# Shaping a nanobody against a Paracoccaceae acylphosphatase

Target acylphosphatase, possibly one domain of the full protein: MAAIIHERFVLSGDVGAPEFPAWIARHAARLGLQARMGPRSAGRLELTVGGPPDLVDAMELGCSLGPIGVWVETVDRESIGPEGARNVP

Starting nanobody (VHH): QVKLQESGGGLVQPGGSLRLSCASSVPISSLTAMGWYRQAPGKQRELVAGIKIFDITNYADSVKGRFTISRDDAKNTVFLQMNSLTTEDTAVYYCNARERRRGHYSSYWGQGTQVTVSS

Structure prediction before any mutation:
């Protein structure tokens, strides 16, 4: 059963490092996932992730670790279901 | 499920040093990260220092160069060496551990240890 899920990740903590978005993009690429950066600030970073559930789980783990200079306190995941996917009738 | 026990707090003069310890009930190699937070009266709890796998560390700007976080996997213990203490370091220090399971983040806290920097 190869399912593709879409989730919004909200990363909280000391996550404003300028290199973090590029690091995230490289991590997603290594996993073969689609990722799109959303709003960001010094304490909060949002992104959406699309792919197989096990790989989306691996993406979360990688984001929680981050590079040197980043400290992720929490990663909140939210399913982008039928109500969040407004292009789906 | 993860129990954390802090020790090493106490009263110290400005300029002095303390070493905090946090013993874990599980192998710390199985945890995503461990760290120290502090909370002074009337202030929000703040990160002081964290350590991830492969000994990657992170520090609050206010403690860089004075505090060092380290770990001893054989003792299941994380340490915070605090040097050049000032009265602004007075707070309850809390150990935190994070565990990542499939689809879940778990955060565990110790009960805290008081550090008082006073003449």
């Amino acid at each position: 059963m190869a399912a593709i899920i879409h989730e919004r990740f909200v990363l909280s903590g000391d996550v404003g490092a300028p290199e973090f978005p590029a690091w995230i993009a490289r991590h997603a690429a290594r996993l073969g996932l689609q990722a799109r950066m959303g709003p960001r600030s010094a304490g909060r970073l949002e992104l959406t992730v699309g792919g197989p559930p096990d790989l989306v789980d691996a993406m979360e783990l990688g984001c929680s670790l981050g590079p040197i200079g980043v400290w992720v306190e929490t990663v909140d995941r939210e399913s982008i279901g039928p109500e969040g996917a407004r292009n789906v009738p | 499920q993860v129990k954390l026990q802090e020790s090493g707090g106490g009263l110290v003069q400005p300029g002095g040093s303390l070493r905090l310890s946090c013993a874990s009930s599980v192998p710390i190699s199985s945890l995503t990260a461990m760290g120290w937070y502090r909370q002074a009266p009337g202030k929000q709890r703040e990160l002081v220092a964290g350590i991830k796998i492969f000994d990657i560390t992170n520090y609050a700007d206010s403690v860089k160069g004075r505090f060092t976080i380290s770990r001893d996997d054989a003792k299941n213990t994380v340490f915070l060496q605090m040097n050049s203490l000032t009265t602004e370091d007075t707070a309850v220090y809390y150990c935190n551990a994070r565990e990542r399971r499939r689809g879940h983040y778990s955060s565990y806290w110790g009960q805290g240890t008081q550090v008082t920097v006073s003449s």

The site on the target spans a helical face (Asp57, Glu60, Leu61, Ser64, Leu65), a loop from Gly66 to Val70, and the strand residues Trp71, Val72, Glu73 and Arg77. Numbering runs sequentially along each chain and follows no antibody scheme.

All structures and binding effects here are computed, not measured, and reflect how a prediction model judges the interface. Each variant is built from the best design so far, called the parent sequence, and compared with it.

## CDR3 and the target surface

The first variant makes three swaps in the binder's CDR3: R98H, R100F and H104R. The starting design has no reliable placement on the target, so the old residues have no contacts to describe. This variant is predicted to be a stronger binder and becomes the parent sequence.

Binder His98 lies against target Glu73 and hydrogen-bonds to its backbone, while binder Phe100 rests on target Asp57, Glu60 and Leu61. The new Arg104 finds no lasting partner. An aromatic ring plausibly suits the leucine and the carbon stems of the acids, but no single swap can take the credit.

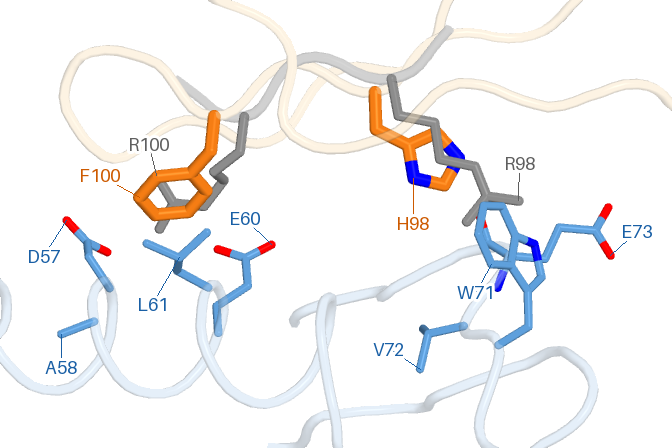
R100F and R98H near target Asp57, Glu60, Leu61 and Glu73, with old side chains in gray, new ones in orange and target residues in blue. Only one of the repeated predictions is pictured each time, with dashes for its possible hydrogen bonds; the text counts only contacts that most of the models share.

## Around target Trp71 and the helix

G50N and G103A replace two binder glycines, the first grazing target Trp71 and the second skirting target Asp57, Glu60 and Arg77. With this pair included, the binder is expected to fall far short of the parent sequence. No convincing complex emerges. Either position may need glycine's small size or backbone freedom.

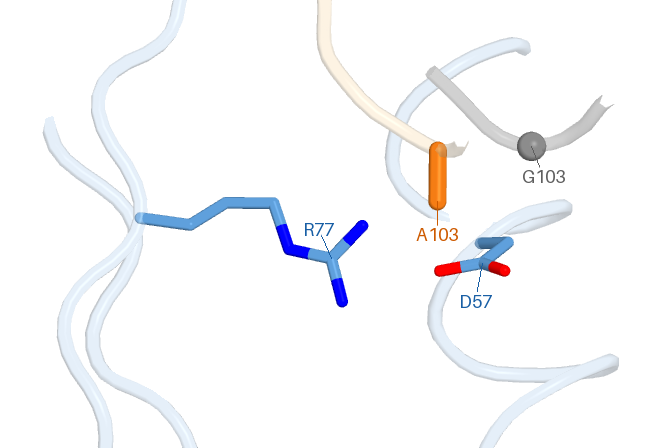
G103A beside target Asp57 and Arg77.

Next come T32R and G50S. In the binder, Thr32 of CDR1 lightly touches target Leu61 and Leu65, and Gly50 sits by target Trp71. Against the target, this variant shows a large predicted loss in affinity and cannot be placed reliably. Crowding at position 50 would fit both replacements there, though neither is tested alone.

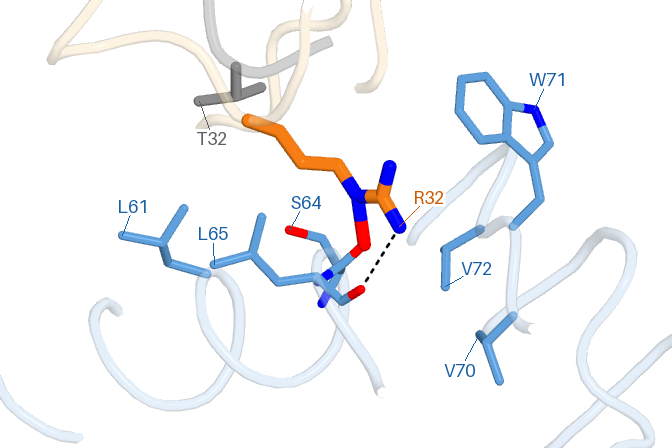
T32R with target Leu61, Ser64, Leu65 and Trp71.

I51P changes a CDR2 isoleucine that only brushes target Trp71. The result is a far weaker binder in the model, with no dependable bound arrangement. Proline removes a backbone NH and restricts the chain, so it may distort the strand leading into CDR2.

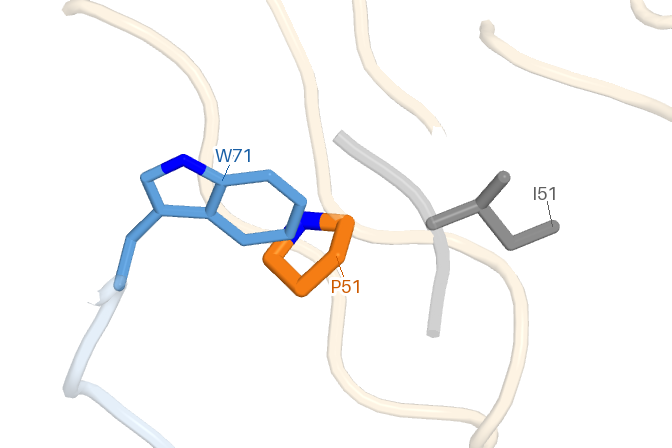
I51P laid onto the parent sequence's pose, next to target Trp71.

N58L and F100Y come together. Binder Asn58 leans on target Trp71, and binder Phe100 covers target Asp57, Glu60 and Leu61. With both swaps, the binder is predicted to track the parent sequence closely, and neither is kept.

The new Leu58 reaches target Gly69, Val70 and Trp71. The new Tyr100 retains the ring's contacts and hydrogen-bonds to the backbone of target Asp57. Binder His98 meanwhile gains contact with target Trp71 but loses its bond to the Glu73 backbone, so the changes may cancel.

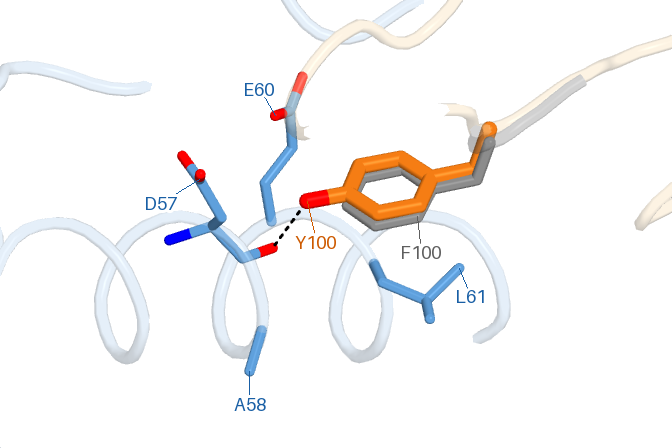
F100Y against target Asp57, Glu60 and Leu61.

I51Y, N58F and H98Y replace two binder residues beside target Trp71 and the histidine bonded to target Glu73. The computed result is a steep loss in affinity, and the binding mode becomes uncertain. The larger rings may overcrowd the strand, but their effects cannot be separated.

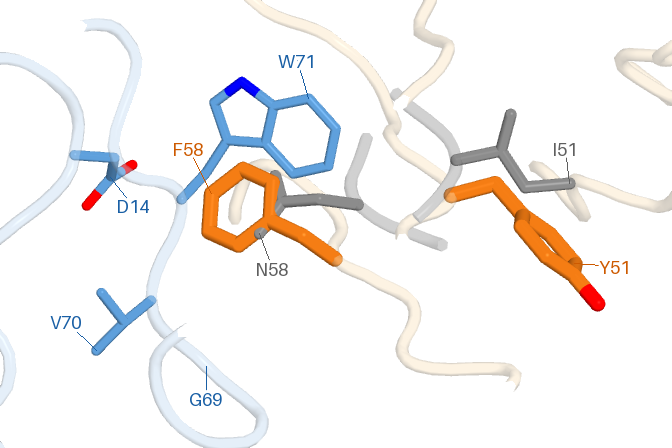
N58F and I51Y near target Gly69, Val70 and Trp71.

F100G removes the binder's ring from target Asp57, Glu60 and Leu61. This variant is a weaker predicted binder than the parent sequence and has no well-defined position on the target. Because the swap comes alone, it suggests that the ring helps anchor CDR3 on the helix.

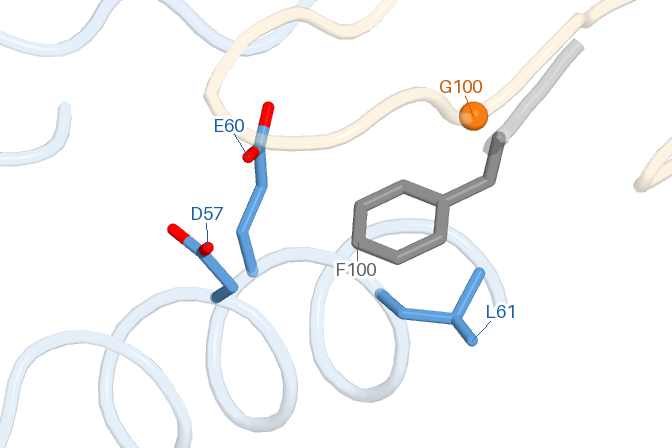
F100G facing target Asp57, Glu60 and Leu61.

## The binder's loops along the helix and rim

Y105N and S106H alter CDR3, where Tyr105 rests on target Ser64 and the binder's Ser106 has no consistent contact. With these included, the binder is expected to outbind the parent sequence, and both carry forward.

The backbone of binder Asn105 now hydrogen-bonds to target Glu60, while binder His106 stays unengaged. Losing the bulky tyrosine may let the loop settle differently, although either swap could contribute.

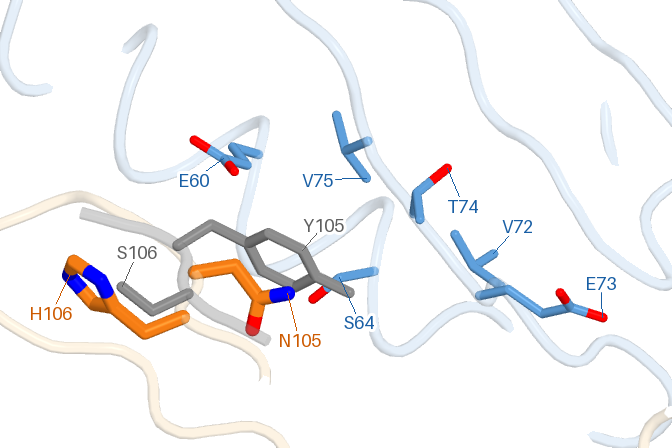
Y105N and S106H with target Glu60, Ser64 and Glu73.

F54G removes a CDR2 ring that has no stable contact with the target. The prediction is a gain in affinity, so the swap joins the parent sequence.

The glycine makes no lasting contact either, but the binder's framework Arg45 gains a salt bridge to target Glu73. Local contacts do not explain the gain. A more flexible turn might let the nanobody seat better.

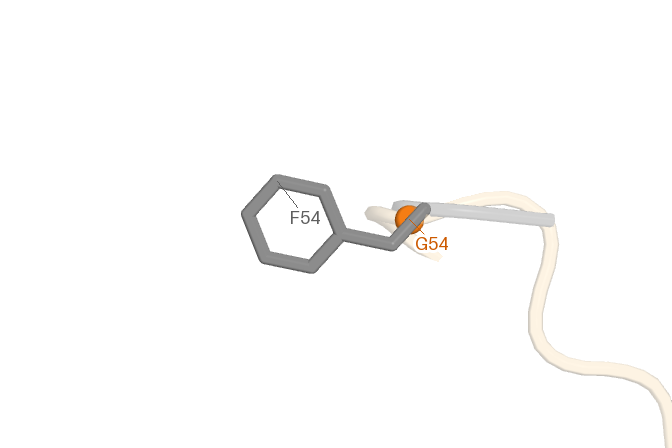
F54G, with no target residue close enough to be drawn.

T32S takes a methyl group off binder Thr32, which grazes target Leu61 and Leu65. The variant is modelled as a much weaker binder. Serine keeps only a faint contact with Leu65. The branched side chain may fill a small gap or hold CDR1 in shape, though so small a contact change hardly accounts for the size of the drop.

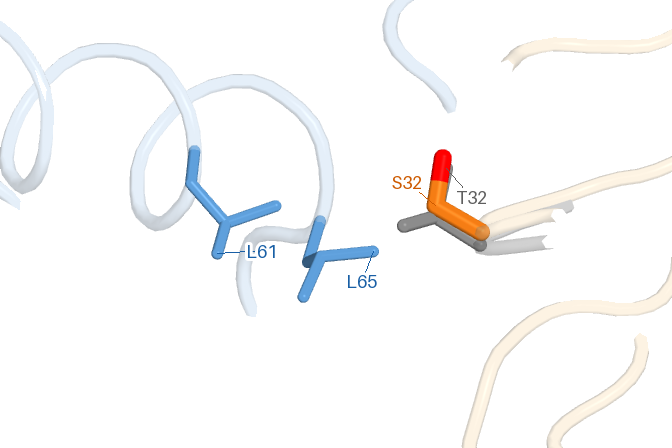
T32S beside target Leu61 and Leu65.

R104K changes binder Arg104, which in the current parent sequence lies against target Arg77 despite their shared charge. With lysine there, the binder is predicted to underperform badly, and its placement is no longer trustworthy. Flat guanidinium groups can stack on each other, so arginine may offer a shape that charge alone cannot replace.

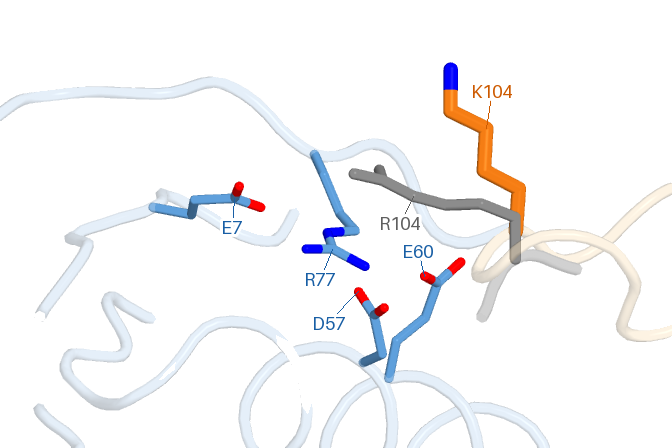
R104K near target Asp57, Glu60 and Arg77.

The next swaps are A33R, I51V and R104P. Binder Ala33 sits against target Trp71, binder Ile51 brushes the same ring, and binder Arg104 meets target Arg77. Scored against the target, the variant has a large predicted loss in affinity.

On the binder, Arg33 stays on target Trp71 and bonds to the backbone of target Val72 and Glu73, Val51 still brushes the ring, and Pro104 just reaches target Glu60. Binder Tyr37 also gains a hydrogen bond to Glu73. However, the binder loses its Arg45 salt bridge, along with the packing of Lys52 on target Trp71 and Ile53 on target Leu65. The new hydrogen bonds apparently cannot make up for disturbed packing and the loss of Arg104.

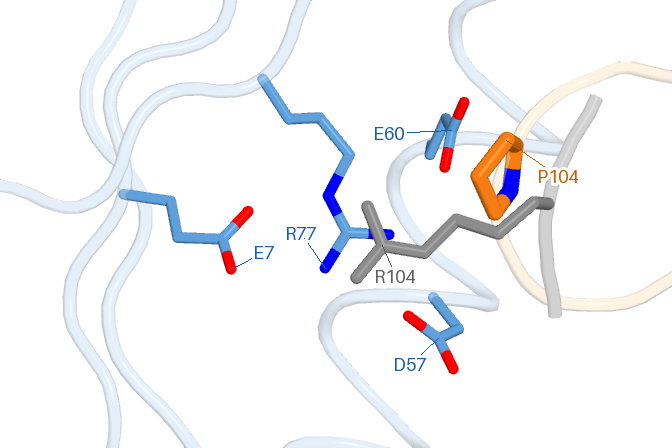
R104P with target Asp57, Glu60 and Arg77.

## The CDR2 and CDR3 flanks

N58V replaces the binder asparagine lying on target Trp71. The variant is predicted to be about as effective as the parent sequence, which stays unchanged. Valine touches the same ring, suggesting that this contact does not need an amide.

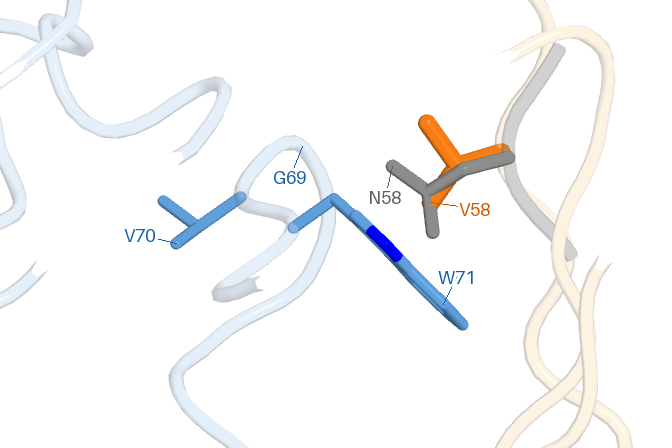
N58V beside target Gly69, Val70 and Trp71.

N105V changes binder Asn105, whose backbone bonds to target Glu60. With this swap, the binder is expected to outbind the parent sequence by a wide margin, and it is carried forward.

Valine keeps the backbone bond and also packs against Glu60. Binder Arg104 gains a salt bridge to that glutamate, and binder His98 regains packing on target Glu73. A beta-branched residue favors an extended backbone, which may organize CDR3 for all these contacts.

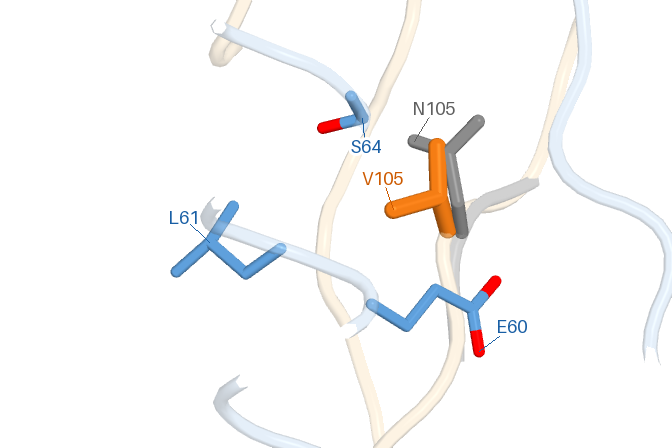
N105V against target Glu60, Leu61 and Ser64.

N58L is now tried alone, again replacing the binder's asparagine on target Trp71. Computed affinity is essentially unchanged, and the swap is not kept. Leucine touches target Gly69 and Val70 as well as Trp71, so extra coverage here seems to add little.

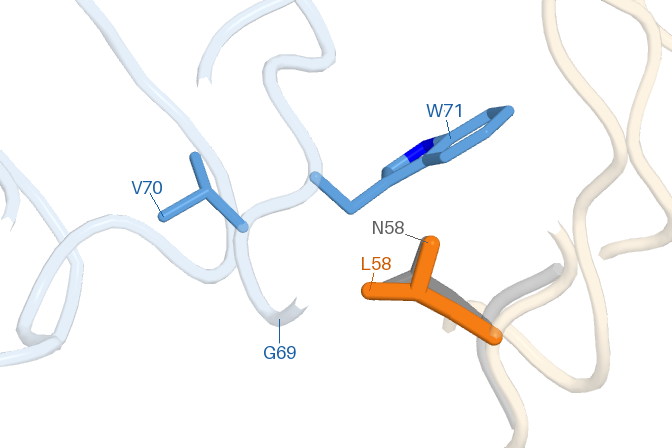
N58L with target Gly69, Val70 and Trp71.

T32V, I56L and N58L are combined. In the binder, Thr32 skims target Leu61 and Leu65, Ile56 rests on target Ile68, and Asn58 meets target Trp71. This variant is a weaker predicted binder than the parent sequence.

Binder Val32 sits more fully on both leucines, binder Val105 gains target Leu61, and binder Leu58 spans target Gly69 to Trp71. The new Leu56, however, loses hold of Ile68. Since N58L alone is neutral, that lost contact or the missing threonine hydroxyl is the likelier cause.

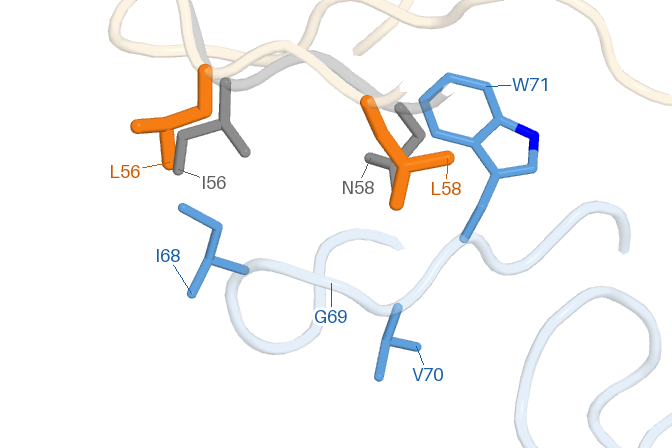
N58L and I56L near target Ile68, Gly69, Val70 and Trp71.

## The whole interface

The best design carries F54G, R98H, R100F, H104R, Y105V and S106H. It is predicted to bind far better than the start, with a confidently modelled interface.

Final sequence: QVKLQESGGGLVQPGGSLRLSCASSVPISSLTAMGWYRQAPGKQRELVAGIKIGDITNYADSVKGRFTISRDDAKNTVFLQMNSLTTEDTAVYYCNAHEFRRGRVHSYWGQGTQVTVSS

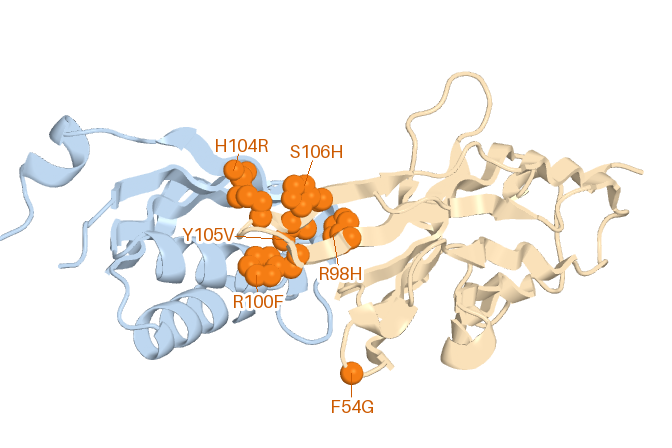
The final complex, with the target in pale blue, the binder in pale orange and side chains that differ from the start as orange spheres.

On the target's helix, the predictions favor an aromatic residue at binder position 100, over Asp57 and Leu61. They also favor arginine at 104 and a compact, branched valine at 105, both engaging target Glu60.

On the strand, target Trp71 is surrounded by binder Ala33, Leu47, Lys52 and Asn58, with a hydrogen bond from binder Tyr37. Target Glu73 takes a salt bridge from binder Arg45 and a backbone hydrogen bond from binder His98. Between these patches, binder Lys52 bonds to the backbone of target Leu65, Pro67 and Val70, while the binder's hydrophobic Ile53 and Ile56 cover target Leu65 and Ile68.

Elsewhere in the binder, the predictions favor glycine at 54 and threonine at 32, and position 58 accepts valine or leucine without benefit. They disfavor proline at 51, serine at 32, glycine at 100 and lysine at 104. Enlarging Ala33, Gly50 or Gly103 also looks risky, although that evidence comes only from combined swaps.